# A minibinder against a Bacteroidota thioredoxin domain protein

The target was a thioredoxin domain protein from Bacteroidota.

Target sequence: MITEWKEAKELAEKENKQILIILTGSEWCAPCKKMDKKVIENPEFKKYAEENLIVFLIDLPGGGLVINSKVYQDYEKFKNKYESIALPSLILTENDGTKIRTLKGKMFRLENVMKQLEFE

Starting binder: WNDPEITDEFVEDTKRDMRRLARAYRNEGSEAALNLFIAIDAGLLEMMDPPEDPFAILREVLQ

Predicted complex (target, then binder):
Amino acid sequence: MITEWKEAKELAEKENKQILIILTGSEWCAPCKKMDKKVIENPEFKKYAEENLIVFLIDLPGGGLVINSKVYQDYEKFKNKYESIALPSLILTENDGTKIRTLKGKMFRLENVMKQLEFE
Amino acid sequence: WNDPEITDEFVEDTKRDMRRLARAYRNEGSEAALNLFIAIDAGLLEMMDPPEDPFAILREVLQ
């Protein structure tokens, strides 16, 4: 998983892959932890992501979070840019960051996530 | 026909997250905490029908 946006875009273009932006709080957010266990850690998702995606991760810490931190500023920037409010949120983009879609529904349902990633 | 993955424990854990964030906003003025409270609530609305008053947790904490 990649945490620098410029690097994510460069790699996505080099490998001709889409970008999956993950907005999450894996250490403290109960819905985010459920998504991790049911989807992110699932072998089907991992295989698809390895072959087709560059994963750009913004993972908010549970304690000591301040509005000035880089991670919070990145979260706000990407939330606003892609108009994605929910936590967790999965946003699919072209290799240049052009929005394809924000995934909808239950982010802990593997079938729900995979169908939205694989949609042509 | 309720989703078996949405357990009482999951709902309570999520509400506990939201209470922590509401307290951080109340006690420290943390705008980030309020924004994350709103974000978790928005995610919860994607998963289930919430109580008719989505601000009940915030009122509970602010008492």

Nothing here was measured in the laboratory: all structures and effects on binding are computed predictions.

## The two helices and the target's loops

The first mutant combined E46D and M47K in the binder's second helix, and predicted affinity held about level. D46 kept the hydrogen bond from E46 to the target's G105 backbone. M47 had rested against the target's P31, K106 and F108, whereas lysine reached only K106. Binder F10 picked up F108, which may have compensated. The starting design remained the current lead.

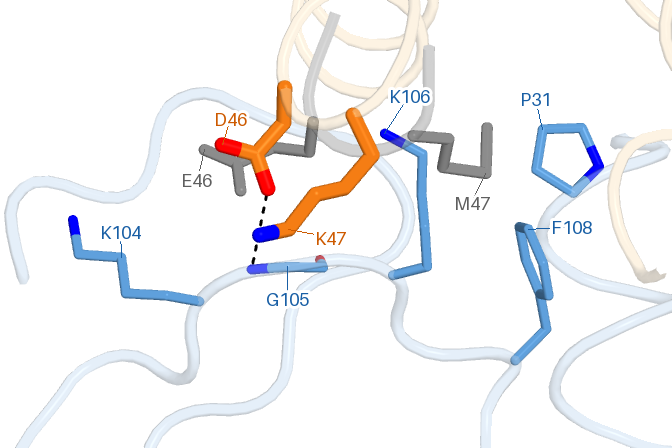
E46D and M47K near target P31, G105, K106 and F108, with old side chains gray, new ones orange and target residues blue. These views use one predicted model apiece and draw its polar contacts as dashes; the discussion ignores those that don't recur across predictions.

With P4A and A32N, predicted affinity fell. P4, in the binder's N-terminal loop, had only grazed the target's R109, and alanine made no lasting contact. In helix 2, N32 retained the alanine's contact with target Y72 and added I67 and a hydrogen bond to the G64 backbone. However, binder E5 lost its salt bridge to target K34, and binder A42 left target I85. Those losses may have outweighed the local gains.

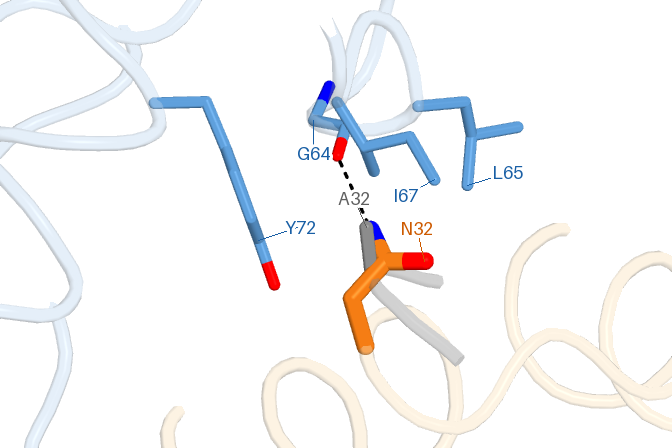
A32N beside target G64, L65, I67 and Y72.

Pairing D17R with A32G lowered predicted affinity sharply, and the binder could no longer be placed reliably. D17 in helix 1 had hydrogen-bonded to the target's A30 backbone, and A32 had touched Y72. Arginine cannot accept a hydrogen bond as aspartate does, and glycine tends to destabilize a helix, so either could have been responsible.

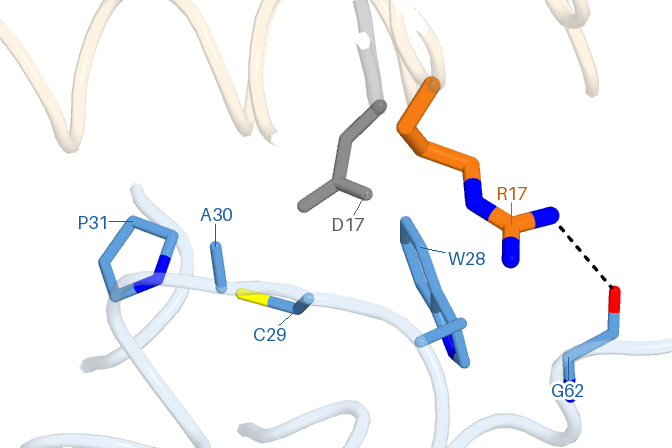
D17R with target W28, C29, A30, P31 and G62.

G43S, in helix 2, produced a large rise in predicted affinity. Glycine had made only glancing contact with the target's A86 and L87. Serine sat against P31 and hydrogen-bonded to the L87 backbone, next to the backbone pairing already made by binder A39. A small hydroxyl side chain apparently filled the gap and satisfied a polar group in the loop. Binder E5, I6 and F10 also gained contacts, although D3 lost its salt bridge to target K106 and E46 its bond to G105. This mutant became the current lead.

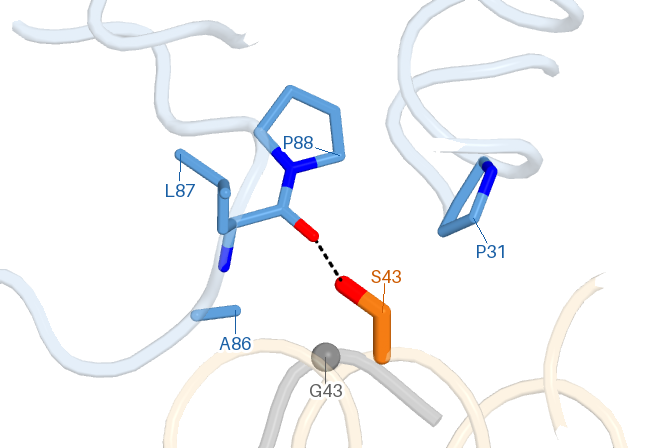
G43S among target P31, A86, L87 and P88.

## The acidic N-terminal loop and helix 2

Predicted affinity dropped steeply with D3M, which left no trustworthy model of the complex. In the current lead, D3 formed a salt bridge with the target's R109. Methionine has no charge to offer that arginine, suggesting that the pairing helped secure the binder's loop.

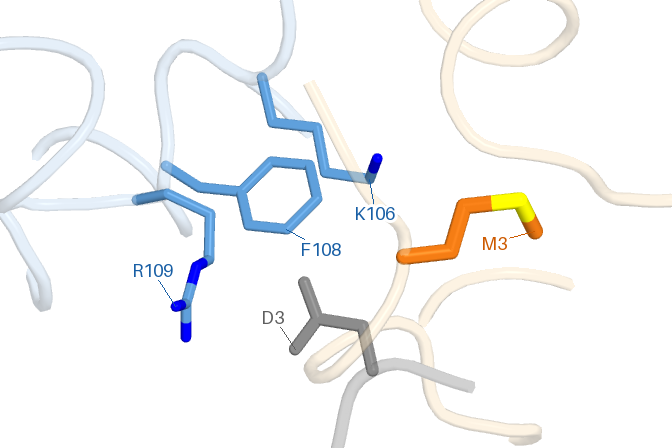
D3M, laid onto the earlier design's pose, near target K106, F108 and R109.

E31K with E46V left predicted affinity essentially unchanged, and neither was kept. Binder E31 had lain against the target's I67, a contact lysine did not sustain. E46 had touched target G105 and used its backbone to hydrogen-bond with K106, while valine simply leaned on K106. Both helix 2 positions appeared tolerant of quite different chemistry.

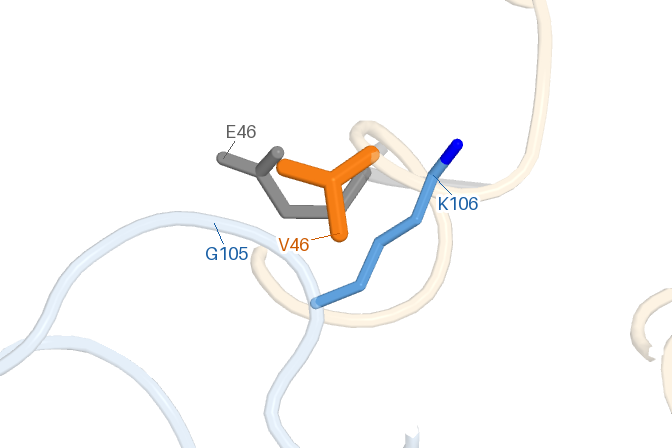
E46V beside target G105 and K106.

A39D caused a large fall in predicted affinity, with no dependable binding arrangement. The alanine had nestled against the target's A86 and L87 and made a backbone-to-backbone hydrogen bond with L87. Aspartate would bring a charge into this close, largely nonpolar contact, probably at a high cost in lost hydration.

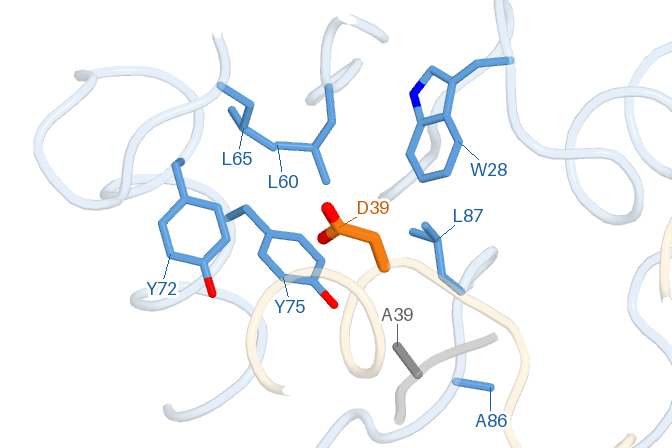
A39D, laid onto the earlier design's pose, with target W28, Y75, A86 and L87 among the surrounding residues.

For R20K with A39S, predicted affinity fell. R20 in helix 1 had only brushed the target's W28, and lysine held no contact. S39 preserved the backbone bond and packing with target L87 and added hydrogen bonds to Y75 and the I85 backbone. It lost A86, however, and binder E5 no longer lay against target K38. Extra hydrogen bonds need not repay the burial of a hydroxyl, though the two substitutions were not separated.

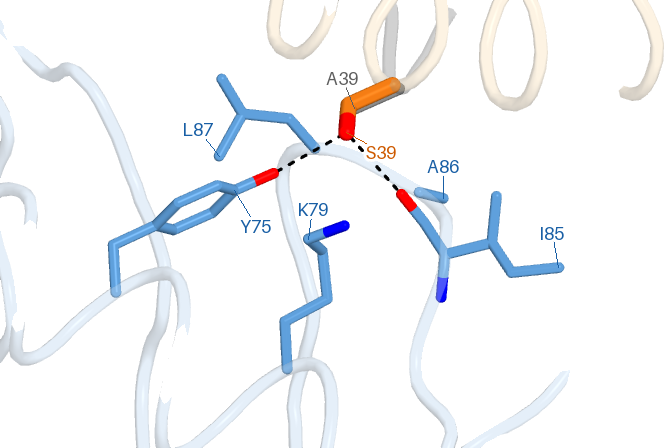
A39S near target Y75, K79, I85, A86 and L87.

## Around the target's P31 and F108

The helix 1 substitution F10M sent predicted affinity far down. The phenylalanine had spanned the target's A30, P31, K34 and F108, whereas methionine touched only K33, and the binder shifted. New contacts formed elsewhere, but binder D3 lost target R109, E5 lost F108 and I6 lost K106. The broad, rigid ring seemed to hold helix 1 and the preceding loop in register.

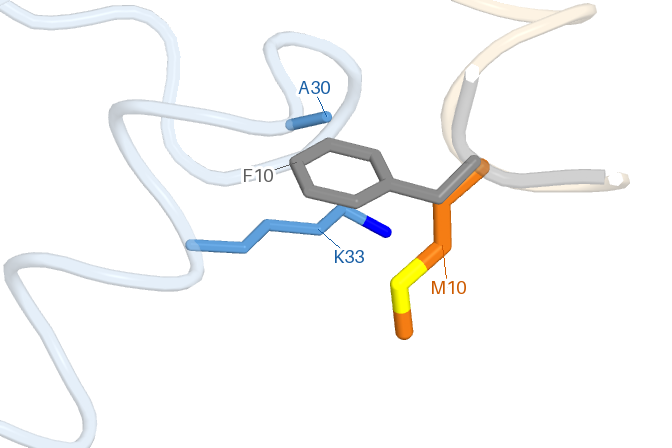
F10M near target A30 and K33, with the old binder laid onto the new pose.

Predicted affinity also fell when D3L and E5N together removed two negative charges from the binder's loop. D3 had paired with the target's R109, while E5 had formed salt bridges with K34 and K38, a backbone hydrogen bond to K34 and a contact with F108. Neither replacement stayed on the target, and binder I6 came away too. A new salt bridge from binder D8 to target K34 may have softened the loss. As with D3M, the basic surface appeared to prefer acidic partners.

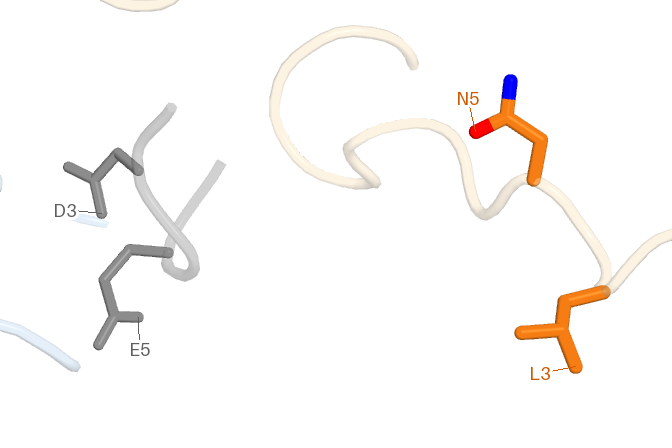
D3L and E5N, with the old binder laid onto the new pose and no target residue close enough to be drawn.

The helix 2 mutant carrying I40M and A42E showed a steep fall in predicted affinity. I40 had touched the target's W28 and L87. Methionine kept L87 but exchanged W28 for C29 and P31, while binder S43 lost P31. E42 retained the alanine's contacts with target I85 and A86, placing a charge against nonpolar residues. Either the altered packing or that charge could explain the result.

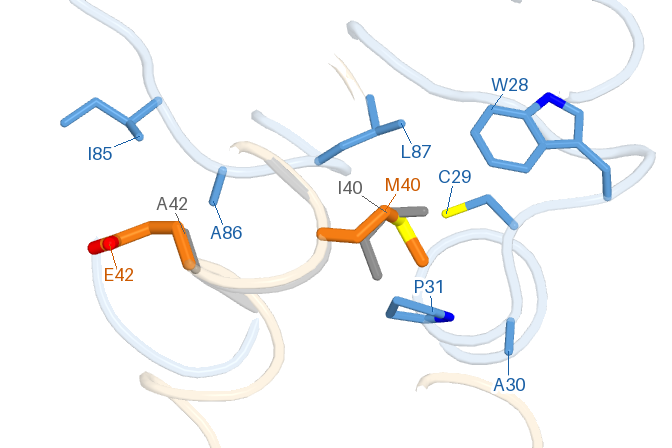
I40M and A42E with target W28, C29, P31, I85, A86 and L87.

Even the conservative I6L lowered predicted affinity. From the binder's loop, isoleucine had fitted against the target's K106 and F108, and leucine maintained neither contact. The two have the same size but branch at different carbons, so shape probably mattered beyond hydrophobicity.

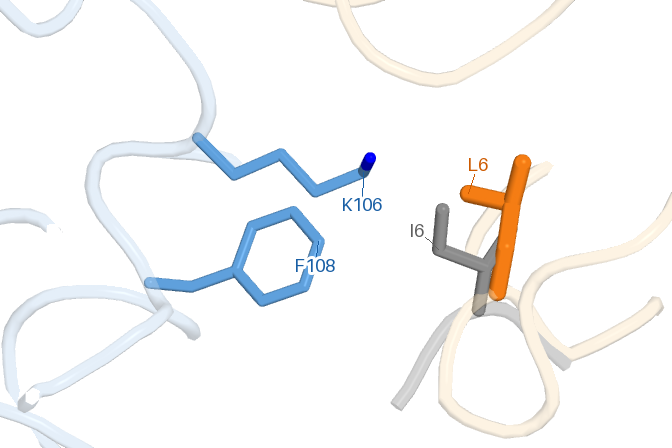
I6L beside target K106 and F108.

N35Q combined with M47L brought a fall in predicted affinity. Binder N35 had hydrogen-bonded to the target's Y72 and E76, but the longer glutamine only skimmed them. L47 kept the methionine's contact with target F108 and lost P31. Because position 47 had earlier lost P31 in a mutant that fared about as well as its parent, the missing hydrogen bonds were the likelier cause, though this was not tested alone.

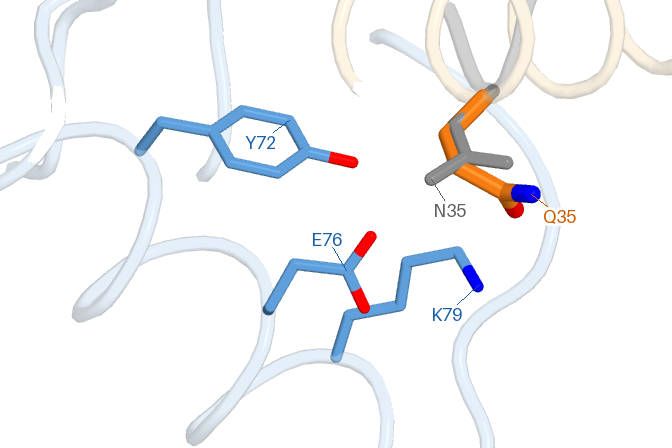
N35Q near target Y72, E76 and K79.

## The center and edges of the helical face

E46Q alone made no appreciable difference to predicted affinity and was not adopted. Glutamine stayed against the target's G105 and bonded to its backbone, replacing the backbone bond from E46 to K106. Binder M47 lost target F108. The negative charge at position 46 again appeared dispensable.

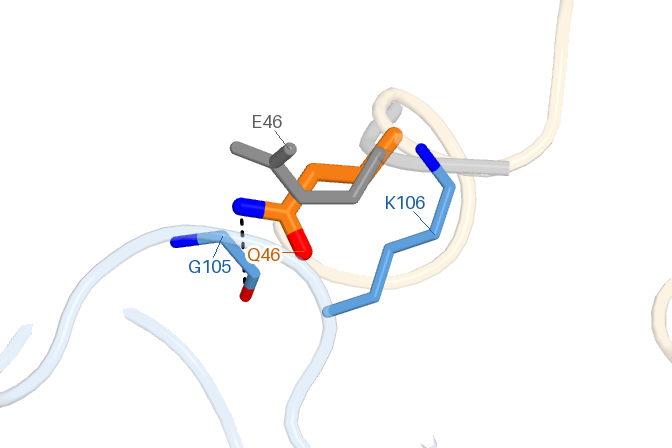
E46Q next to target G105 and K106.

With A39I and S43D, predicted affinity fell a long way and the binder's placement became uncertain. A39 and S43, a helical turn apart, had both hydrogen-bonded to the target's L87 backbone. Isoleucine added branched bulk where the chains approached closely, and aspartate brought a charge beside target P31. Either could have disrupted the fit.

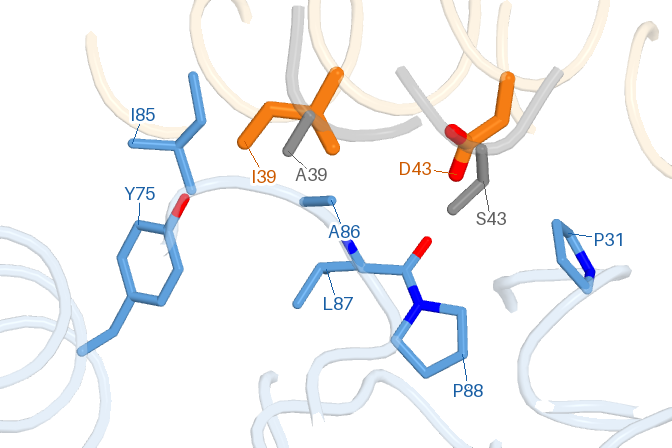
A39I and S43D with target P31, Y75, I85, A86, L87 and P88.

Predicted affinity scarcely moved with R20A, so the current lead stood. Alanine gave up the arginine's faint contact with the target's W28 at little apparent cost. This suggested that A39S had been the more likely liability in the earlier R20K mutant.

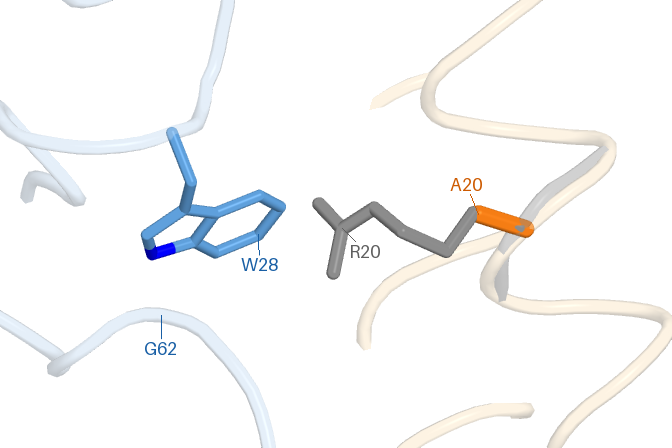
R20A near target W28 and G62.

I6W drove predicted affinity sharply down. Tryptophan lost the isoleucine's contacts with the target's K106 and F108 and made only a fleeting approach to K34. Together with I6L, this pointed to a site suited to isoleucine's compact shape, where a large ring found no comparable fit.

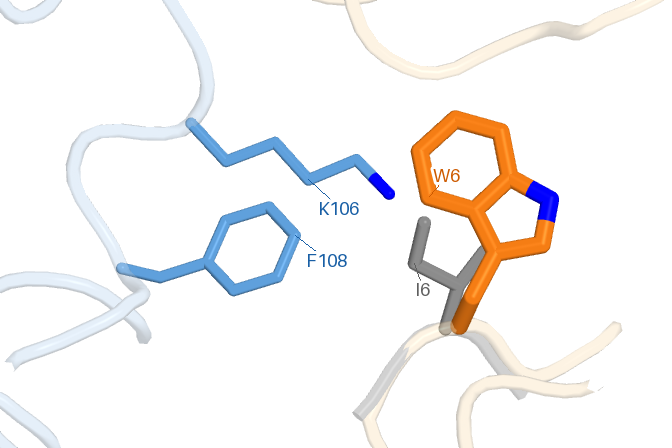
I6W with target K106 and F108.

When F37L accompanied E46Q, predicted affinity rose, and this mutant became the current lead. Neither phenylalanine nor leucine at position 37 of helix 2 made persistent contact with the target, and Q46 only grazed target A86 and G105. Binder D3 gained a salt bridge to target K106 and a contact with F108, while E5, I6 and F10 each gave up some packing. Since E46Q alone had been neutral, the gain probably required F37L, perhaps through packing within the binder. The contacts did not clearly explain it.

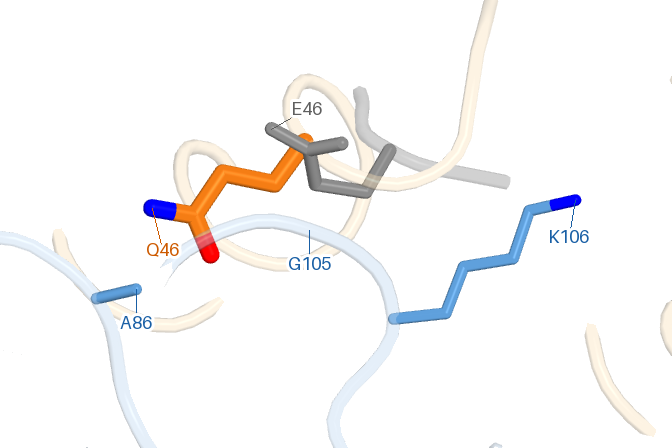
E46Q near target A86, G105 and K106.

T14Y with D17S, both in helix 1, gave a large fall in predicted affinity. Tyrosine kept the threonine's contact with the target's P31, and serine bonded to the W28 backbone as well as that of A30, the aspartate's partner. Binder D13 and R20 gained interactions, but A39 lost its packing against target A86 and L87. Changes along helix 1 may thus have unseated helix 2, and neither substitution was kept.

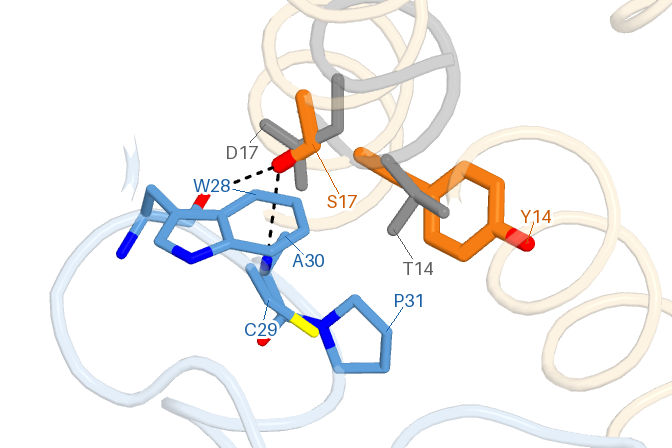
T14Y and D17S beside target W28, C29, A30 and P31.

## What this target wants from a binder

The best design carried F37L, G43S and E46Q. Its predicted affinity was far above that of the start, and its interface was modelled with confidence.

Final binder: WNDPEITDEFVEDTKRDMRRLARAYRNEGSEAALNLLIAIDASLLQMMDPPEDPFAILREVLQ

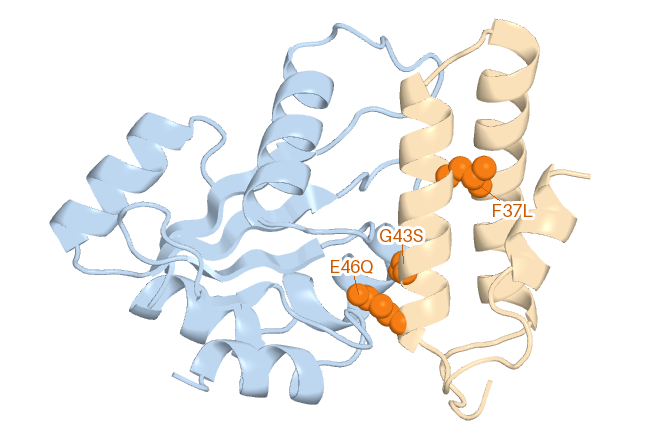
The whole final complex, with the target pale blue, the binder pale orange and side chains that differ from the start as orange spheres.

The predictions favored small side chains where helix 2 met the target's I85 to L87 loop: alanine at binder position 39, allowing close backbone pairing, and serine at 43, adding a hydrogen bond. They also favored an acidic N-terminal loop, with D3 and E5 facing the target's K34, K38, K106 and R109. Nonpolar contacts needed particular shapes, with isoleucine at 6 against target F108 and phenylalanine at 10 over A30, P31 and K34.

Evidence from paired substitutions, and so less certain, supported keeping binder T14 on target P31, D17 at the A30 backbone, A32 and N35 at Y72, I40 against W28 and L87, and A42 against I85 and A86. Binder positions 20, 31 and 46 looked permissive, and leucine at 37 appeared helpful from outside the interface.

The models argued against putting charge or bulk next to the target's L87, removing the acids from the binder's loop, or reshaping I6 and F10. New hydrogen bonds did not raise predicted affinity when they came at the expense of this central fit.